Antibody replacements at a site on holo-[acyl-carrier-protein] synthase

A lone tryptophan stands out in this site on holo-[acyl-carrier-protein] synthase, lying in a loop beside helices rich in charged and aromatic side chains. The binder is an antibody Fv. All structures here are computed, and every verdict on binding comes from a prediction about the interface, not a measurement.

Target sequence: MAIVQEIGMDIINVDRIRTSCNRYGDRFLMKILTENEIALCRKKADMTQSVAARFAAKEALSKALGCGISKQFNWHSVEILNNPEGKPFVRVIDKHSPLSEASISISLSHDKQYATAVVLVS

Starting antibody: VH: EVQLVQSGAEVKKPGSSVKVSCKASGYTFTKYLYSWVRQAPGQGLEWMGEIDPKKDSTYYAQKFQGRVTITADESTSTAYMELSSLRSEDTAVYYCARGDKDSPPAFDYWGQGTLVTVSS VL: NFMLTQPHSVSESPGKTVTISCTRSSGSIGGGDVQWYQQRPGSAPTTVIYRNNKRPSGVPDRFSGSIDSSSNSASLTISGLKTEDEADYYCQSYDFRSNDLVFGGGTKLTVL

Folding the sequences together gives this model.
Amino acid sequence: MAIVQEIGMDIINVDRIRTSCNRYGDRFLMKILTENEIALCRKKADMTQSVAARFAAKEALSKALGCGISKQFNWHSVEILNNPEGKPFVRVIDKHSPLSEASISISLSHDKQYATAVVLVS
Amino acid sequence: EVQLVQSGAEVKKPGSSVKVSCKASGYTFTKYLYSWVRQAPGQGLEWMGEIDPKKDSTYYAQKFQGRVTITADESTSTAYMELSSLRSEDTAVYYCARGDKDSPPAFDYWGQGTLVTVSS
Amino acid sequence: NFMLTQPHSVSESPGKTVTISCTRSSGSIGGGDVQWYQQRPGSAPTTVIYRNNKRPSGVPDRFSGSIDSSSNSASLTISGLKTEDEADYYCQSYDFRSNDLVFGGGTKLTVL
């Protein structure tokens, strides 16, 4: 087991994400999500809740790392996908990320108004 | 040549409204977003809101919500900004600015500005 | 709901290099793109940098932009200063999380 544990969480107003989706469309989605994440979110009945949850997850990871969205950890350093049972998991893309050697646990939740994410990095 | 030409200077009394126009030429009007940005004398730039004329959708800065109305007329390639319940602190130069939909919210062309003076 | 803080004024001699800072008060500077605008006296603004470090066509390569996560700031760097560079410079950012579109307070660049 890793000696160092970091926790991060975030909550985001879904309407804020909906506003960005309406204003900037695919430009906004491509800024904060990978192509795989966009494809996953588009399959959902309310795509915006799934986008908001992934936004919150990436914010939560940046808080767990203590660096914010930065060169060390940016919107595309990871992607949040689902296994066939629907459970969210994190795939690290950027091999230079502090997360490349970490074990990451994630939990997402949302309703019509809010999306939340909690992450544990060990 | 891309141009954004705004209506002329205006002098208004407190409590009245002003409507500033911004006529676009040299390109397809509906391919871009249009923002309104104001600058009080000796002060910095302040974003007021934007319109996407193709979608006919608007977004306003919270400070101006309820007082500003941004519209567009595709047939004349013109964006408009109307500010109501004018006060002396609304005295400013009002700019329209074009935003590329592929690079929002960056502005690539600006109108020449319209001075609105609010005095009794 | 954030502010972008710039120094009120900077000055430097022709031929030298100047850096103008733009510090974000809350949230990460990297969370949104940063633009820079030049405004000469009596004129409308023009764009000199967009998306943190891109130059529009016609803007000289002596203008450059960067962001720095450790200081939570963006910078406009102008090398080989010319007297025509004397202007006000504004940074601007948009935060997708808060939907805020904010200008910095502006920096008056004097070229001595």

Numbering runs sequentially along each chain, not by an antibody scheme. Each candidate is made from and compared with the reference, the best design so far.

What does light-chain Asp33→Gln do? It ranks far worse. This CDR-L1 aspartate forms a salt bridge with target Lys31, which neutral glutamine cannot do. No reliable pose emerges, suggesting that the charge helps position the antibody.

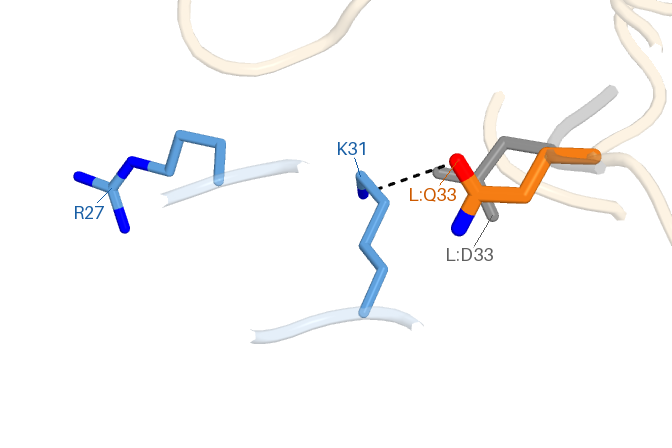
Light-chain Asp33→Gln, with the old side chain gray, the new one orange, and target Arg27 and Lys31 blue. Only one of the repeated predictions is pictured each time, with dashes for its possible hydrogen bonds; the text follows the consensus of the predictions, so the two can differ.

How does light-chain Asn99→Asp fare? It too ranks far worse. The CDR-L3 asparagine hydrogen-bonds to target Ser20 and the Arg16 backbone. Aspartate has a similar shape but no side-chain donor, which may be why its pose is uncertain.

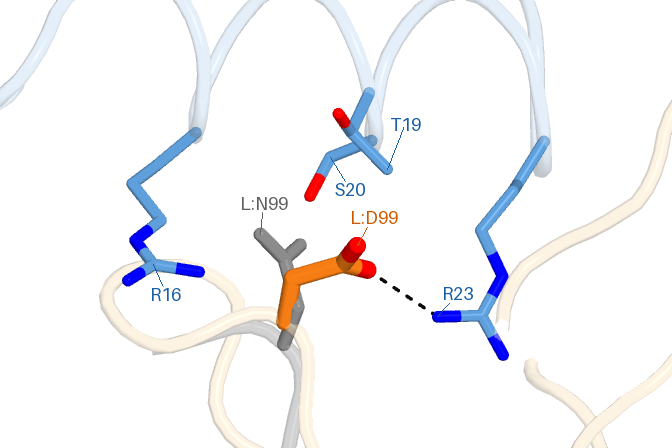
Light-chain Asn99→Asp beside target Arg16, Thr19, Ser20 and Arg23.

What comes of light-chain Gly31→Asp + Arg51→Leu? The ranking is about level, and the reference stays. Asp31 in CDR-L1 gains a hydrogen bond to target Trp75, while Leu51 in CDR-L2 rests against target Arg27, removing a like-charge pairing. Light-chain Ser28 and Tyr94 lose hydrogen bonds, however, perhaps cancelling the gains.

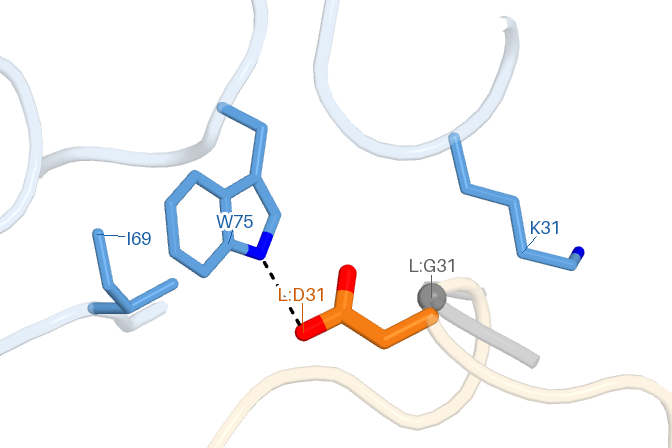
Light-chain Gly31→Asp near target Lys31, Ile69 and Trp75, with the old binder overlaid on the new pose.

And light-chain Ser28→Asn + Asn99→Gln? This candidate ranks worse. Both original residues hydrogen-bond to the target backbone, Ser28 at Ile69 and Asn99 at Arg16. Longer side chains may spoil that geometry, but there is no dependable pose to check.

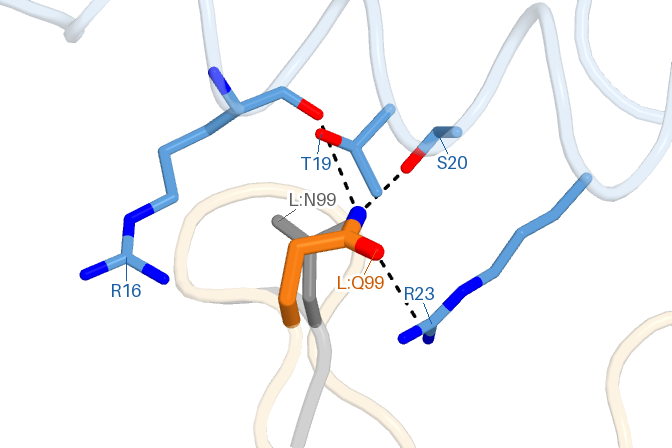
Light-chain Asn99→Gln with target Arg16, Thr19, Ser20 and Arg23.

What happens with light-chain Gly31→Leu? It ranks better and becomes the reference. Glycine only grazes target Ile69 and Trp75, whereas leucine nestles against Phe55 and Trp75. Covering these aromatic rings with a nonpolar side chain probably explains the gain.

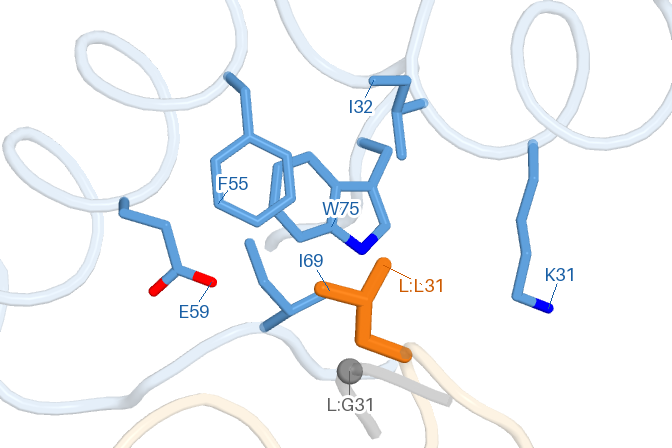
Light-chain Gly31→Leu among target Phe55, Glu59, Ile69 and Trp75.

Where does light-chain Leu31→Arg + Arg97→Tyr land? The pair ranks worse. Arg97 in CDR-L3 has a salt bridge to target Asp10 and a hydrogen bond to the Ile11 backbone. Tyrosine instead lies along target Ile12, Arg16, Ile17 and Phe55 and bonds to the Asn13 backbone. Arg31 pairs with target Asp10 and Glu59, but gives up leucine's aromatic contacts.

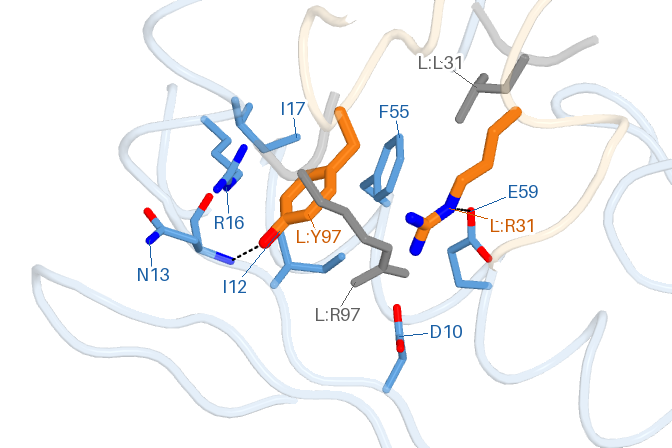
Light-chain Leu31→Arg + Arg97→Tyr near target Asp10, Ile12, Phe55 and Glu59.

What about light-chain Arg97→Tyr alone? It ranks far worse. The link to target Asp10 is removed, and the antibody cannot be placed reliably. The previous candidate's milder decline suggests that its Arg31 partly compensates by supplying a positive charge there.

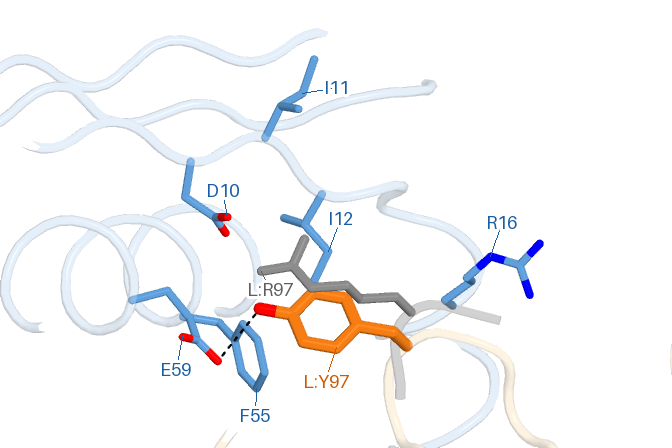
Light-chain Arg97→Tyr beside target Asp10, Ile11, Ile12 and Arg16.

How does heavy-chain Glu50→Trp + light-chain Ser98→Gln compare? Its ranking is far worse. Glu50 in CDR-H2 forms a salt bridge with target Arg23, while Ser98 merely brushes target Arg16. Trading the acid for a bulky ring is the likelier cause, though the pose is unresolved and neither replacement is tested alone.

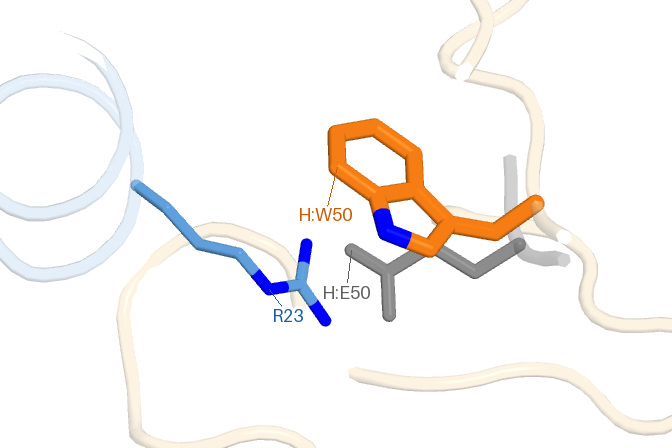
Heavy-chain Glu50→Trp next to target Arg23.

What follows from light-chain Asp33→Lys + Phe96→Leu? The result ranks far worse. Lysine puts a positive charge where target Lys31 had an acidic partner, and leucine removes a CDR-L3 ring lying against target Ser20, Tyr24 and Phe28. Either could account for the lack of a clear pose.

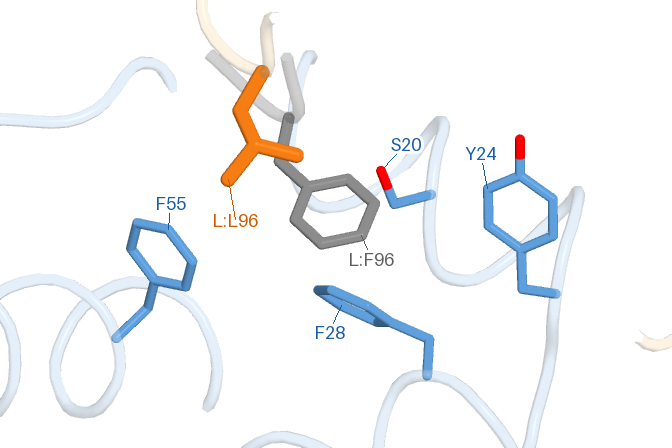
Light-chain Phe96→Leu, overlaid on the earlier pose, with target Ser20, Tyr24, Phe28 and Phe55.

And heavy-chain Lys55→Tyr + light-chain Tyr94→Ile? Together they rank far worse. Lys55 hydrogen-bonds to the target Asn22 backbone, while Tyr94 bonds to target Arg23 and leans on Tyr24. Isoleucine has neither ring nor hydroxyl, but the pose is uncertain and the two effects cannot be separated.

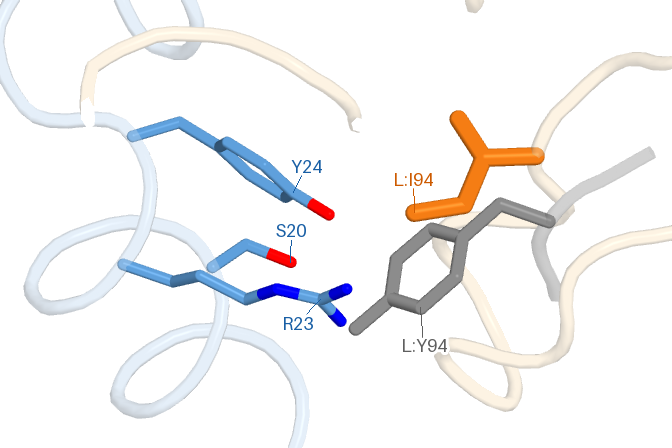
Light-chain Tyr94→Ile beside target Ser20, Arg23 and Tyr24.

What does heavy-chain Tyr59→Phe + light-chain Leu31→Asp do? It ranks far worse, with no trustworthy pose. Tyr59, against target Thr19 and Arg23, loses its hydroxyl, and a charge replaces the leucine beside target Phe55 and Trp75. An earlier candidate tolerates Asp31 in place of glycine, so aspartate may not explain the whole drop.

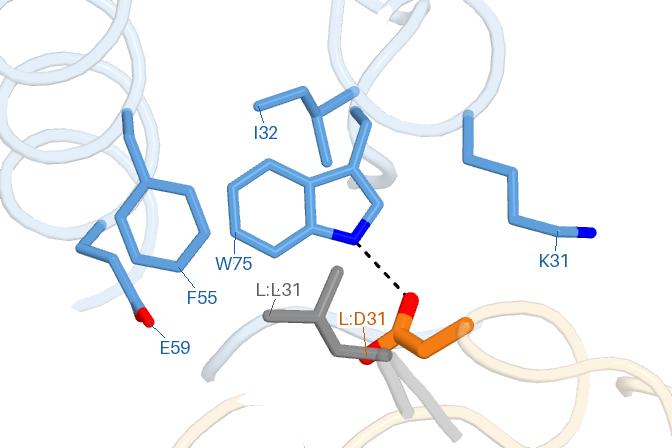
Light-chain Leu31→Asp among target Lys31, Phe55, Glu59 and Trp75.

How does heavy-chain Asp102→Glu + light-chain Phe96→Tyr fare? This candidate ranks better, and both replacements carry forward. In CDR-H3, simple contact with target Arg27 becomes a salt bridge, plausibly through glutamate's longer reach. The pose shifts, and Tyr96 keeps target Phe28 while exchanging Ser20 and Tyr24 for Phe55 and Trp75. Either replacement, or both, may be responsible.

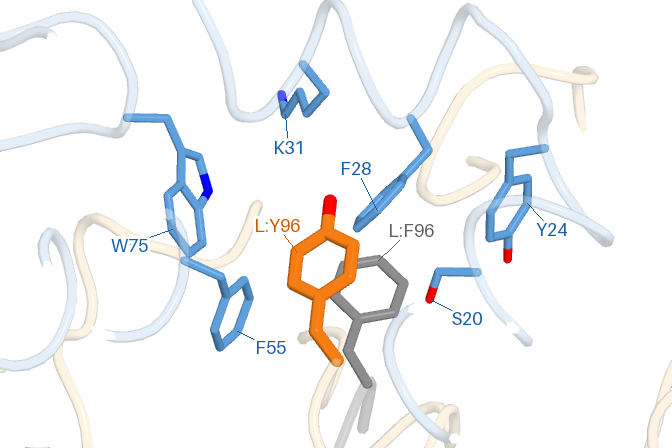
Light-chain Phe96→Tyr with target Tyr24, Phe28, Phe55 and Trp75.

What comes of heavy-chain Lys101→Glu + light-chain Asp100→Glu? The pair ranks better and gives the new reference. Lys101 hardly meets target Arg27, whereas Glu101 hydrogen-bonds to it through its own backbone, and heavy-chain Pro104 comes against target Tyr24. Light-chain position 100 has no consistent contact either way. Reversing a positive charge near Arg27 may help, though that effect is not isolated.

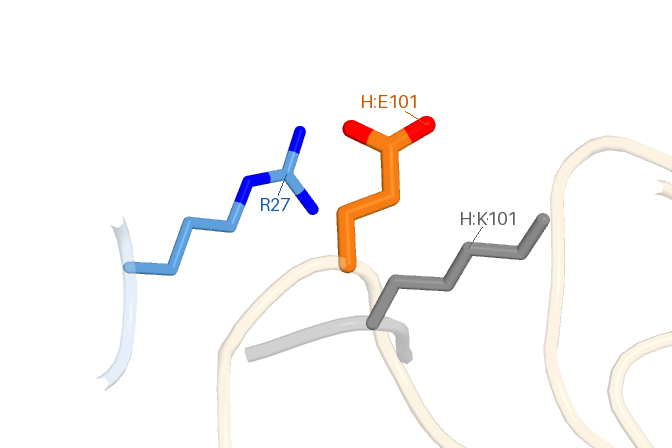
Heavy-chain Lys101→Glu next to target Arg27.

Where does light-chain Gly27→Pro + Leu31→Pro land? It ranks worse. Position 27 stays at the fringe of the interface. Leu31 now touches target Glu59, Phe73, Asn74 and Trp75, and its backbone hydrogen-bonds to Trp75. Proline scarcely reaches that tryptophan and may also constrain the loop.

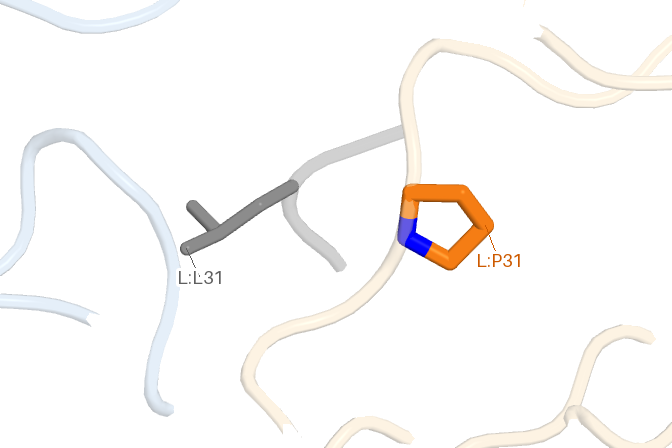
Light-chain Leu31→Pro, with the old binder overlaid on the new pose and no target residue close enough to draw.

What happens with heavy-chain Glu50→Gln + light-chain Asn99→Leu? The ranking is far worse. Glutamine loses the salt bridge to target Arg23. Leucine still touches target Arg16 and Thr19 but lacks asparagine's hydrogen bonds to Ser20 and the Arg16 backbone. Similar size appears to be no substitute for polar pairing.

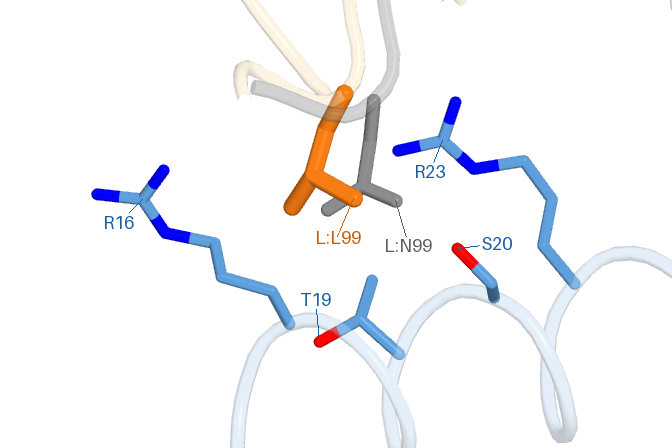
Light-chain Asn99→Leu beside target Arg16, Thr19, Ser20 and Arg23.

And light-chain Leu31→Gly? Restoring glycine ranks worse. The backbone hydrogen bond to target Trp75 survives, but the side-chain contacts with Glu59, Phe73, Asn74 and Trp75 vanish, supporting the idea that leucine's bulk matters.

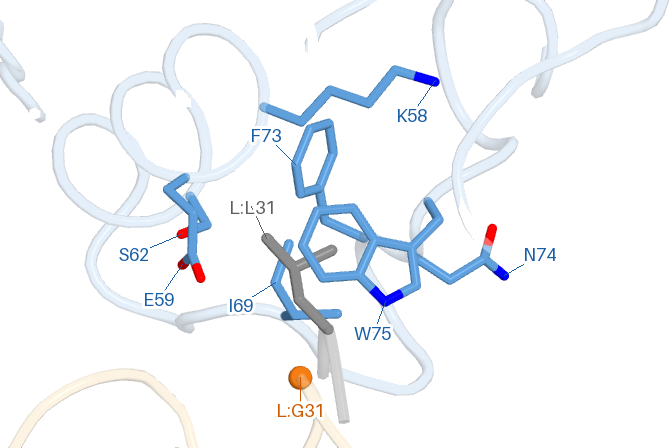
Light-chain Leu31→Gly among target Glu59, Phe73, Asn74 and Trp75.

Which design is best overall? It carries heavy-chain Lys101→Glu + Asp102→Glu and light-chain Gly31→Leu + Phe96→Tyr + Asp100→Glu. It ranks far better than the start, with moderate confidence in its predicted interface.

Final antibody: VH: EVQLVQSGAEVKKPGSSVKVSCKASGYTFTKYLYSWVRQAPGQGLEWMGEIDPKKDSTYYAQKFQGRVTITADESTSTAYMELSSLRSEDTAVYYCARGDEESPPAFDYWGQGTLVTVSS VL: NFMLTQPHSVSESPGKTVTISCTRSSGSIGLGDVQWYQQRPGSAPTTVIYRNNKRPSGVPDRFSGSIDSSSNSASLTISGLKTEDEADYYCQSYDYRSNELVFGGGTKLTVL

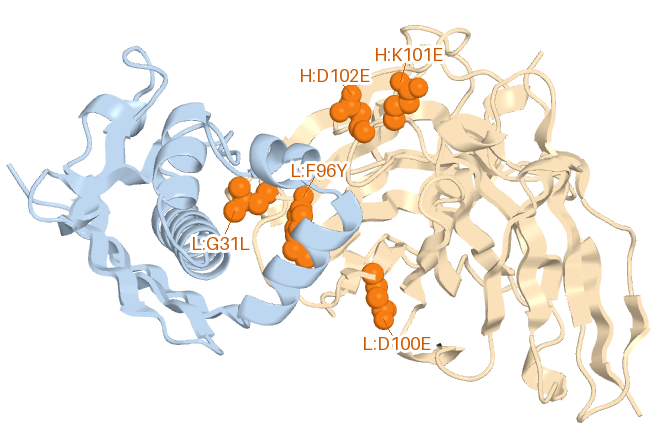
The final complex, with the target pale blue, the binder pale orange and side chains that differ from the start as orange spheres.

What does this target want from a binder? On the light chain, the predictions favor a nonpolar leucine at 31 against target Trp75, an acid at 33 facing target Lys31, arginine at 97 for target Asp10, and asparagine at 99 for target Ser20 and the Arg16 backbone. Single replacements support each.

Paired replacements point less firmly to light-chain tyrosines at 94 and 96 against the target's aromatic rings, and to heavy-chain glutamates at 50 for target Arg23 and at 101 and 102 near Arg27, although the Glu102 salt bridge is absent from the final model. The predictions disfavor neutralizing or reversing the established charge pairs, altering light-chain Asn99, and trading light-chain Leu31 for glycine or, in the combinations tried, proline or a charged residue.